Biochemist: The target is a glucosamine/galactosamine-6-phosphate isomerase domain-containing protein from Vairimorpha.

Target sequence: MKFILTEDFKSEIYNLLVPYDNHPLNLMIAGGSLLNILDNPSISFLNSSQWKIFYADERCHKSCLNFTGSKPFLSYLNTDQIFKIDVESEDPVSQYKKVLEPIDLCLLGIGSDGHICSLFPDLNDLDTTEDVIQVFNPNVVSPNRITVSLHFLNTKVNNLYFVIPPKEKVKNVVKPHERICKRLQIEFTSIIDKKFNT

Starting minibinder: ETEEEKQKRIEREFNQFQFLLLLFLMSIKNSDDDDEDEEINKELYEDFSKQLDEFSEYYPEYKGMSLDEFIKLLLN

Predicted structure:
């Protein structure tokens, strides 16, 4: 098992990117608290001209909060190869399937309900063989989502990281997330707040 | 299943066990209401302890180790 205890999530994520300085990278990112960690001006010191940026999921809403929330991070990059999920297109699932490539580095959060991407443990078919699916969760603010699947993570991702900054309340996350975790067939690394141990 | 495939499966399952244990430790540290969660946390702790005993059949270095001792080793 691999995990990294850190006091500085921004530095830790920067260190994951350093090997790709002036090197090709297919990077997939989630939204949420990860986007604040990626808002790190030090990333501008890396030559990202050969990077491609992909998204693990997006809300089916004009705001495109994962894409728009990533704009500070994108502003530090040399690349213009940004592959957002075009949720307003006629068929976003089919379109995104056509642009996806194998991913070198995938950075995901874990929700308080145990979800990753927009794969909700109790509401979704976690066993789909499609790389990209549309899901509906009536219990969240933006209930329609486009997401990569566990199948995509298991077959098209080389390095998977869960980035888990401190949270105020994480109740009953173990049982819901177990359903997802036991379906992961690849190795992954977790980046965890060092202070949880104290 | 070949012996190589079995060993890879056991290693993957042990990594998943350790990750879920870390999520559990984070969840109990951040709890604001100790009374409501006490019975659930006790049951989860006992289940993790049982799983460690089962994995110790494949990892002799952990045989006879309590879950608390394993957690100290894991976090150090």
């Amino acid at each position: 098992m691999k995990f990294i205890l850190t006091e500085d999530f921004k530095s830790e994520i920067y260190n994951l990117l350093v090997p790709y300085d002036n090197h090709p990278l297919n990077l997939m990112i989630a939204g949420g608290s990860l986007l604040n960690i990626l808002d790190n001006p030090s990333i501008s010191f890396l030559n990202s001209s050969q990077w491609k940026i992909f998204y693990a999921d997006e809300r089916c809403h004009k705001s495109c909060l994962n894409f728009t929330g990533s704009k500070p991070f994108l502003s530090y990059l040399n690349t213009d190869q940004i592959f957002k999920i075009d949720v307003e297109s006629e068929d976003p699932v089919s379109q995104y399937k056509k642009v996806l490539e194998p991913i070198d580095l995938c950075l995901l959060g874990i929700g308080s309900d145990g979800h990753i991407c927009s794969l909700f443990p109790d509401l979704n078919d976690l066993d789909t063989t499609e790389d990209v699916i549309q899901v509906f969760n009536p219990n969240v603010v933006s209930p329609n989502r486009i997401t990569v699947s566990l199948h995509f993570l298991n077959t098209k991702v080389n390095n998977l990281y869960f980035v888990i900054p401190p949270k105020e309340k994480v109740k009953n996350v173990v049982k819901p997330h177990e359903r997802i975790c036991k379906r992961l067939q690849i190795e992954f690394t977790s980046i965890i707040d060092k202070k949880f141990n104290t | 299943e070949t012996e190589e495939e079995k060993q890879k499966r056991i290693e993957r399952e042990f990594n998943q066990f350790q990750f879920l244990l870390l999520l559990f430790l984070m969840s109990i540290k951040n709890s604001d209401d100790d009374d409501e969660d006490e019975e659930i946390n006790k049951e989860l702790y006992e289940d993790f302890s049982k799983q460690l005993d089962e994995f110790s059949e494949y990892y002799p270095e952990y045989k006879g180790m309590s879950l608390d001792e394993f957690i100290k080793l894991l976090l150090n």

Structural biologist: The structures and binding effects here are model predictions, and experiments might show something different.

Biochemist: Does L20M+K29E+L74Y enhance binding to the target?

Structural biologist: No, predicted binding is reduced. On the binder's first helix, Met20 reaches the target's Val174 and His177 as well as Glu178 and Cys181. But Glu29 loses the lysine's hydrogen bonds to the backbone of the target's tail, and Tyr74, on the third helix, keeps target Phe3 while losing Met1. Those losses may outweigh methionine's extra reach.

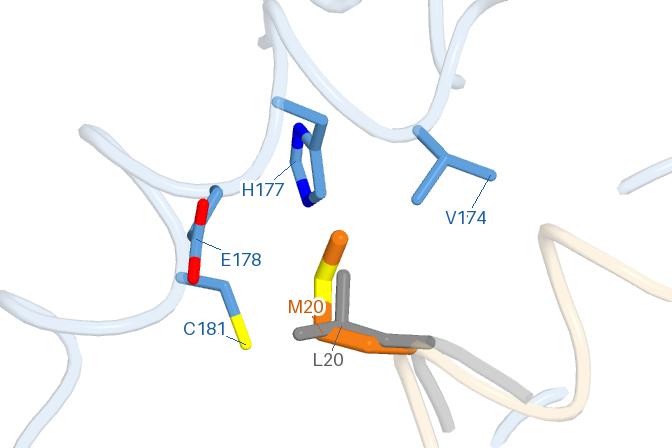
L20M beside target Val174, His177, Glu178 and Cys181, with the old side chain gray, the new one orange and the target's residues blue. Dashes in these pictures mark polar contacts in a single prediction; only those that persist from model to model count as bonds in the text.

Biochemist: Say whether K29R alone hurts or helps.

Structural biologist: Neither, in the prediction, so the starting design remains the incumbent. Arginine still hydrogen-bonds to the backbone of target Lys195 and Phe196, though no longer Thr198. One long, positive donor seems able to stand in for another.

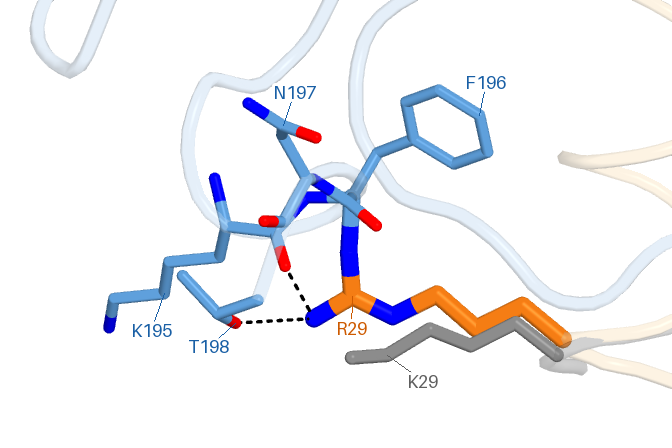
K29R with target Lys195, Phe196, Asn197 and Thr198.

Biochemist: Does N30H+L74Q+L75E compromise binding relative to the incumbent?

Structural biologist: Yes, it is predicted to. His30 gains a hydrogen bond to the backbone of target Lys167, where asparagine only grazed the loop. However, Gln74 loses the target's Met1 and Phe3, and Glu75 trades Phe196 for a hydrogen bond to Asn197. The new polar contacts probably fail to repay the loss of leucines covering hydrophobic surface.

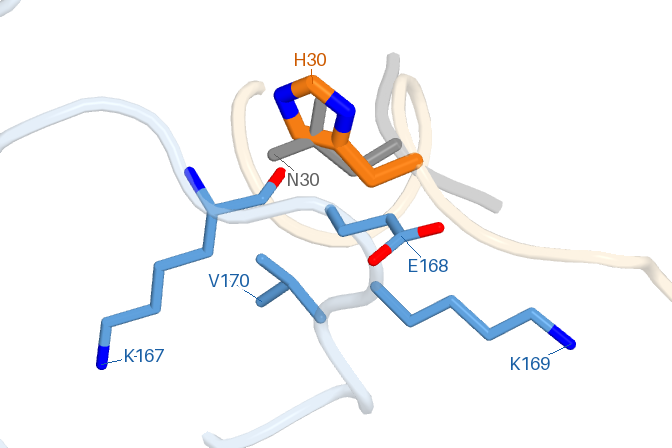
N30H with target Lys167, Glu168, Lys169 and Val170.

Biochemist: Does S27W+K29Q+L75Q enhance binding?

Structural biologist: No, modelled binding falls. Trp27 meets the target's Val173, whereas serine met Val170. Gln29 stays against target Phe196 but swaps the lysine's backbone bonds for one to Asn197, and Gln75 leaves Phe196 for Thr198. Poorer cover of that aromatic ring is a plausible cost, though the changes can't be separated.

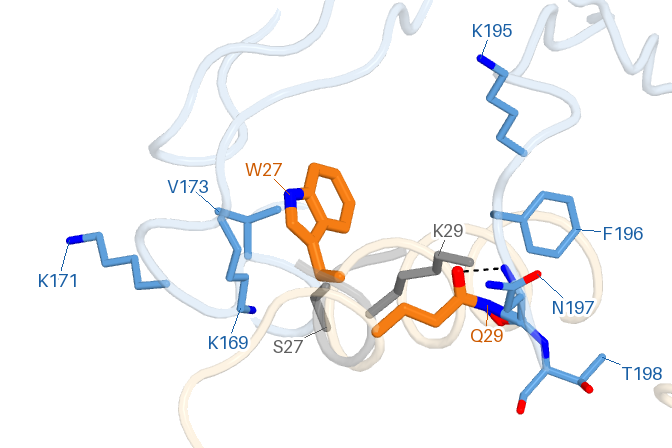
K29Q and S27W near target Lys171, Val173, Phe196 and Asn197.

Biochemist: Does F19H hurt or help?

Structural biologist: It helps greatly in the prediction, and this design becomes the incumbent. Phe19, on the binder's first helix, sat among the target's Ile110, Phe162, Ile164, His177, Phe188 and Ser190. Histidine gives up the isoleucines, keeps the phenylalanines, and hydrogen-bonds to His177 and Ser190. The pocket is partly polar, so the likely gain is a ring that satisfies groups phenylalanine could only cover. Binder Asn15 also shifts its hydrogen bond from the backbone of target Met1 to that of Phe188.

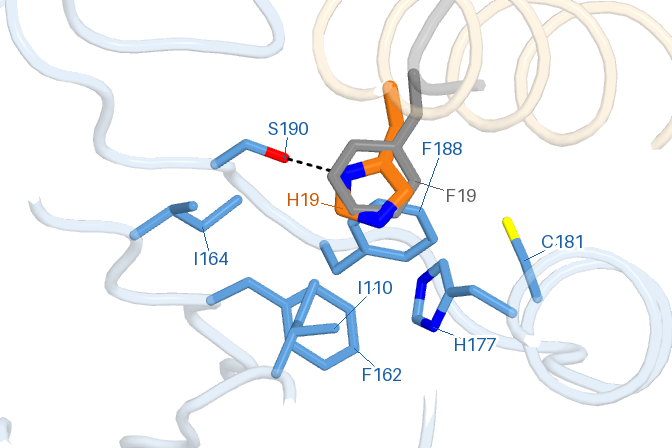
F19H among target Ile110, Phe162, Ile164, His177, Phe188 and Ser190.

Biochemist: With His19 in place, does S27A+E39K+E46D compromise binding?

Structural biologist: No, it is predicted to match the incumbent, which stays. Serine and alanine at binder position 27 both merely brush the target around Val170 and Val173. Positions 39 and 46, on the second helix, have no lasting target contact before or after.

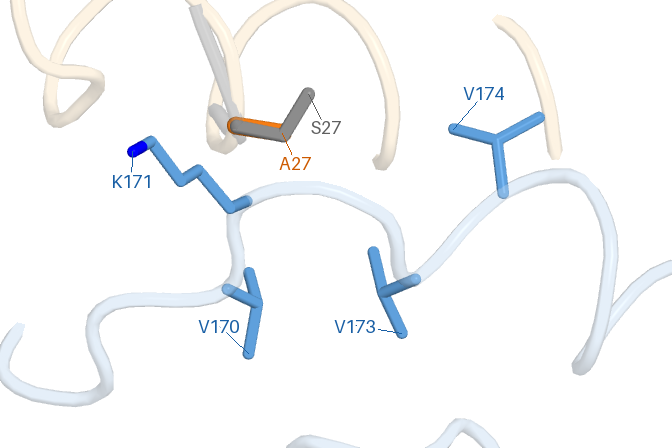
S27A with target Val170, Lys171, Val173 and Val174.

Biochemist: Does Q7M enhance binding?

Structural biologist: No, predicted binding is essentially unaltered. Early in the binder's first helix, neither glutamine nor methionine engages the target, so the added hydrophobicity has nothing to act on.

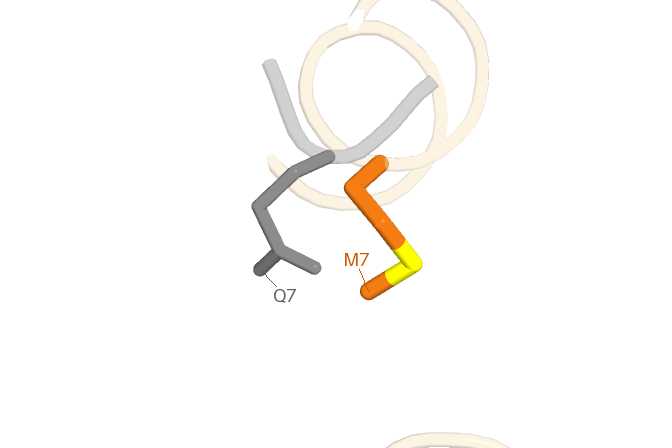
Q7M, with no target residue close enough to be drawn.

Biochemist: Say whether F24Y hurts or helps.

Structural biologist: Neither, as modelled. The binder's Phe24 rests against target Val174, and tyrosine only skims it. The hydroxyl finds no target partner, and loosening this contact appears to cost little.

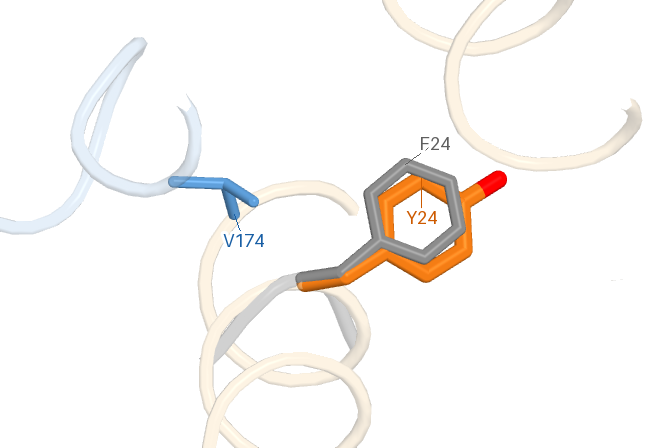
F24Y beside target Val174.

Biochemist: Does N15T+L23E+K29D compromise binding?

Structural biologist: Yes, severely in the prediction, and the variant has no reliable placement on the target, so its contacts are unknown. In the incumbent, Asn15 bonds to the backbone of target Phe188, Leu23 lies against His177, and Lys29 bonds to the tail's backbone. Threonine may be too short, glutamate would put a charge beside the His19 pocket, and aspartate cannot donate hydrogen bonds as lysine does. Any of these could contribute.

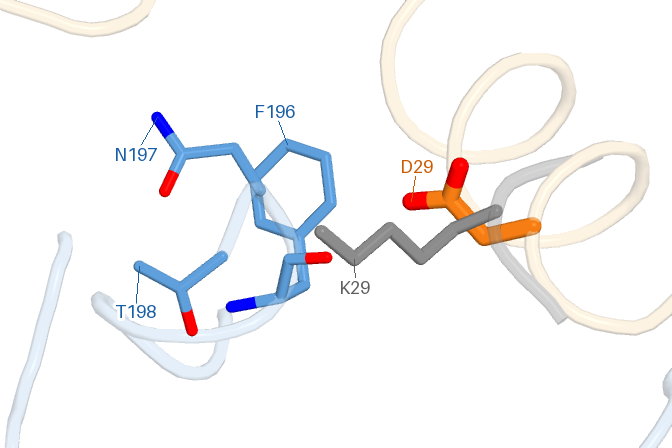
K29D laid onto the earlier design's pose, with target Phe196, Asn197 and Thr198.

Biochemist: Does S27A+N30Q+I40K enhance binding?

Structural biologist: Yes, predicted binding improves, and all three changes are carried forward. The binder's Asn30 bonded to the backbone of target Lys167; the longer Gln30 bonds to the backbone of Glu168, Val170 and Lys171. On the second helix, Ile40 hardly reached target Asn172, whereas Lys40 hydrogen-bonds to it and to the Lys171 backbone. Ala27 now nestles against that same lysine.

This target loop seems to suit long hydrogen-bonding side chains that reach its exposed backbone. S27A brought no gain in its earlier combination, which hints at the other two changes, but none is isolated.

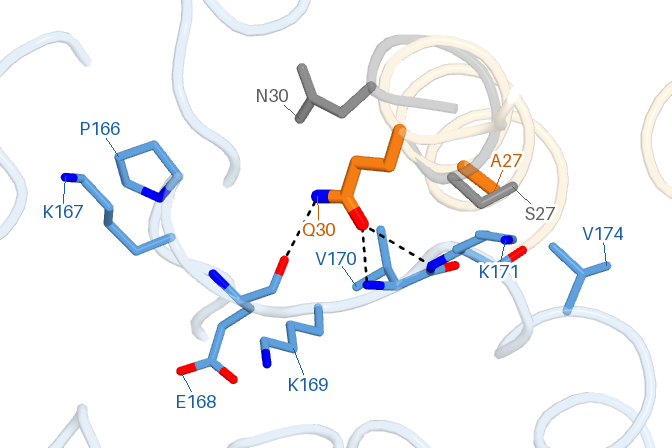
N30Q and S27A along target Lys167, Glu168, Val170 and Lys171.

Biochemist: Does E11K+L22P+L44M hurt or help the new incumbent?

Structural biologist: Neither, by the prediction, so it isn't kept. Lys11 replaces a like-charge encounter with target Glu187 by a salt bridge. Pro22 retains the target's Phe3 and Ile192 and adds Phe196, while Met44 keeps Val174 but loses Lys175. Proline tends to strain a helix, so a gain and a cost could be cancelling, though the contacts can't establish that.

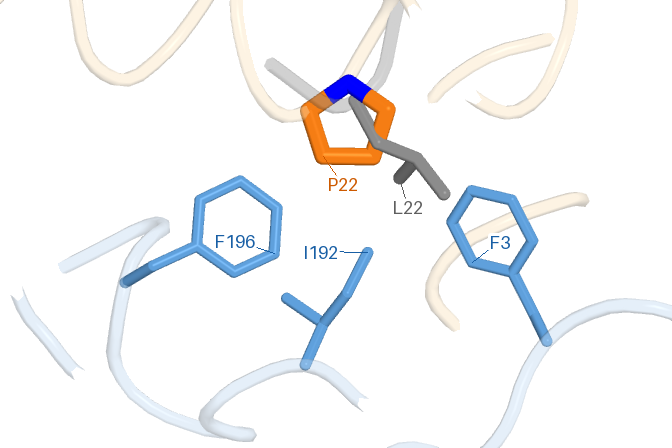
L22P with target Phe3, Ile192 and Phe196.

Biochemist: Does F24Y compromise binding in this background?

Structural biologist: No, the two designs are predicted to be about level. Either ring now only grazes target Val174, so the hydroxyl has little to influence.

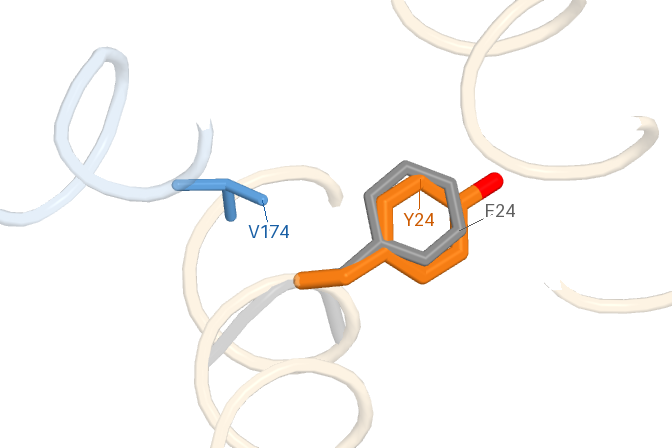
F24Y near target Val174.

Biochemist: Does S66T enhance binding?

Structural biologist: No, computed binding stays about the same. Position 66 lies in a binder loop, and neither serine nor threonine makes steady contact with the target.

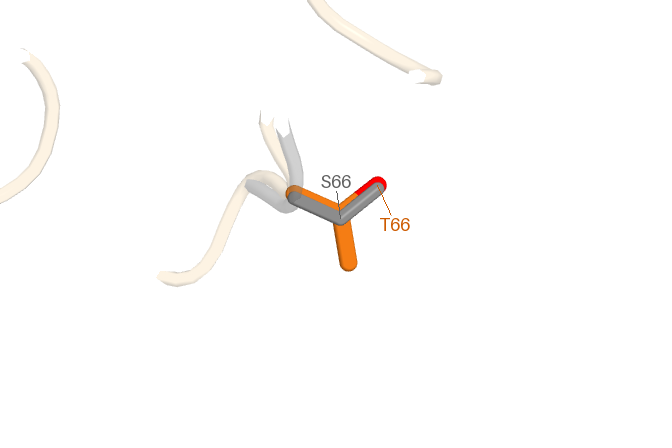
S66T, with no target residue near enough to show.

Biochemist: Say whether I28K+E61Q+S66T hurts or helps.

Structural biologist: Neither, as predicted, and the incumbent stands. Binder position 28 is on the first helix, and 61 and 66 are in a loop. None engages the target before or after, which may be why the shift in charge goes unnoticed.

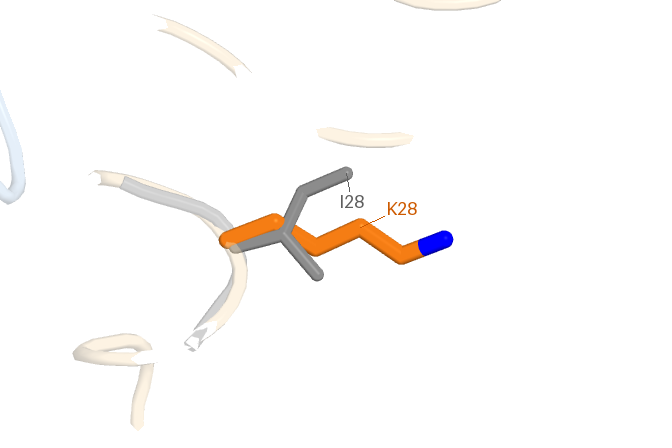
I28K, with no target residue within drawing range.

Biochemist: Does R12Q+Q30R+L75F compromise binding?

Structural biologist: Yes, the predicted loss is large. Gln12 exchanges arginine's contact with target Gln185 for bonds to the backbone of Leu184 and Ile186, and Phe75 adds the target's Leu5 and Asn197 to Phe196. But Arg30 loses glutamine's backbone bonds and lies against target Lys167 instead, while binder Lys40 loses its bond to Asn172. The weakened hold on that loop is the likeliest cause, despite new contacts elsewhere.

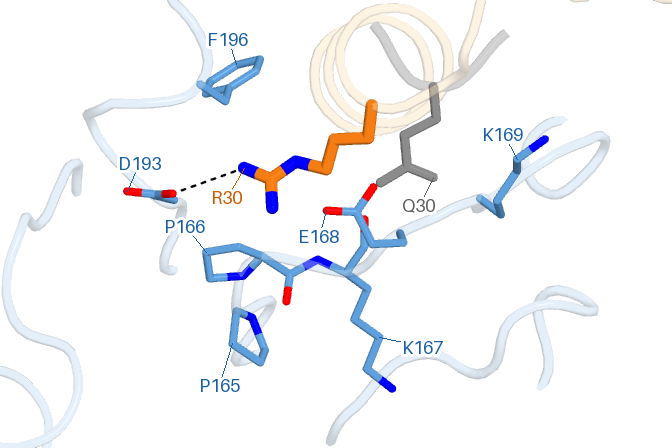
Q30R near target Pro166, Lys167, Glu168 and Lys169.

Biochemist: Does Q7M enhance binding of the present incumbent?

Structural biologist: No, the prediction is again about the same. Binder position 7 still lies clear of the target with either side chain.

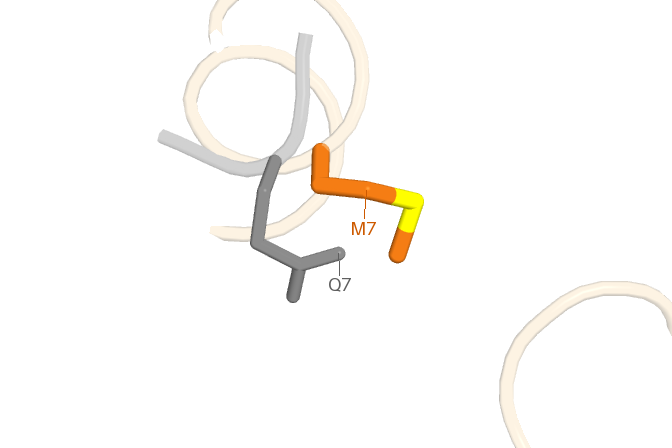
Q7M, too far from the target for any of its residues to be drawn.

Biochemist: Does F24E+L25K+Q30D hurt or help?

Structural biologist: It hurts badly in the model. Glu24 sits against target Val174, and Lys25 takes leucine's place against Phe196, so both bring charge to hydrophobic partners. Asp30, shorter and unable to donate to backbone carbonyls, loses glutamine's bonds and just brushes target Lys169. The salt bridge from binder Asp32 to target Lys171 also goes. Mismatched charges and a looser loop may both matter.

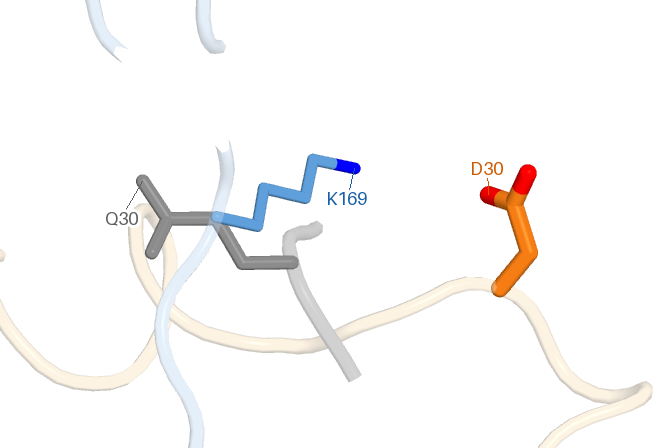
Q30D near target Lys169, with the old binder laid onto the new pose.

Biochemist: Does F24L+L25I+M26N compromise binding?

Structural biologist: Yes, predicted binding drops sharply. Leu24 meets target Val174, but Ile25 loses Phe196. The binder's Met26 spanned the target's Ile164, Val170, Ile192 and Phe196, and the short, polar asparagine keeps only Phe196. Binder Asp37 also loses its salt bridge to target Lys171, and Lys40 its bond to Asn172. Leaving the hydrophobic patch underfilled probably explains much of the loss, though M26N isn't tested alone.

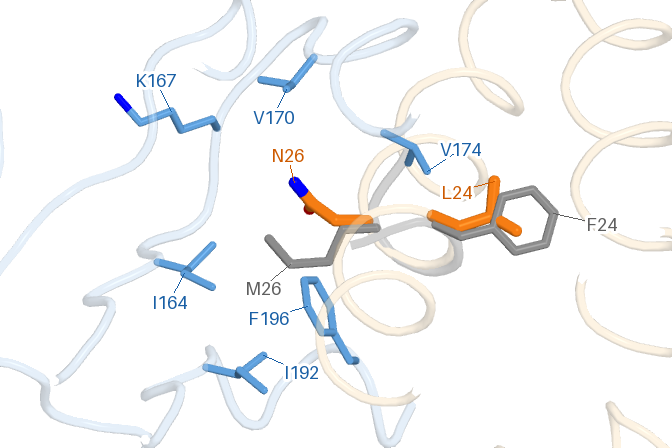
M26N and F24L with target Ile164, Val170, Val174, Ile192 and Phe196.

Biochemist: Which design is best overall?

Structural biologist: The one carrying F19H+S27A+N30Q+I40K. It is predicted to bind far better than the start, with a confidently modelled interface.

Final minibinder: ETEEEKQKRIEREFNQFQHLLLLFLMAIKQSDDDDEDEEKNKELYEDFSKQLDEFSEYYPEYKGMSLDEFIKLLLN

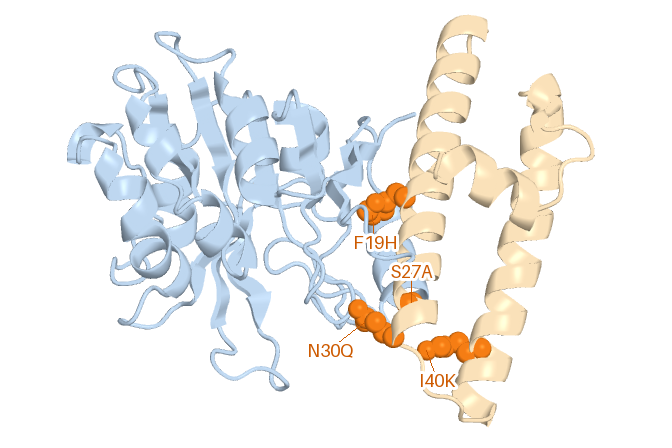
The whole final complex, with the target pale blue, the binder pale orange and the side chains that differ from the start as orange spheres.

Biochemist: What does this target want from a binder?

Structural biologist: The predictions favor a helix that combines hydrophobic cover with well-placed hydrogen bonds. The clearest preference is histidine at binder position 19, pairing with target His177 and Ser190 beside Phe162 and Phe188. Nearby, the binder's Asn15 and Gln16 bond to target backbone, and Leu20 and Leu23 lie along the target helix bearing His177.

They also favor keeping the binder's Met26 and Leu22, Leu25, Leu74 and Leu75 over the hydrophobic surface that includes target Phe3, Ile164, Ile192 and Phe196. For the target loop from Glu168 to Asn172, the preferred set is a small Ala27 with the long donors Gln30 and Lys40, while binder Asp32 and Asp37 pair with target Lys171. At binder position 29, lysine and arginine fared alike.

Avoid putting polar or charged side chains at those hydrophobic positions, or replacing Gln30 with arginine or aspartate, bearing in mind that these warnings come from combined changes. The substitutions tried away from the interface, at binder positions 7, 28, 39, 46, 61 and 66, offer no predicted gain.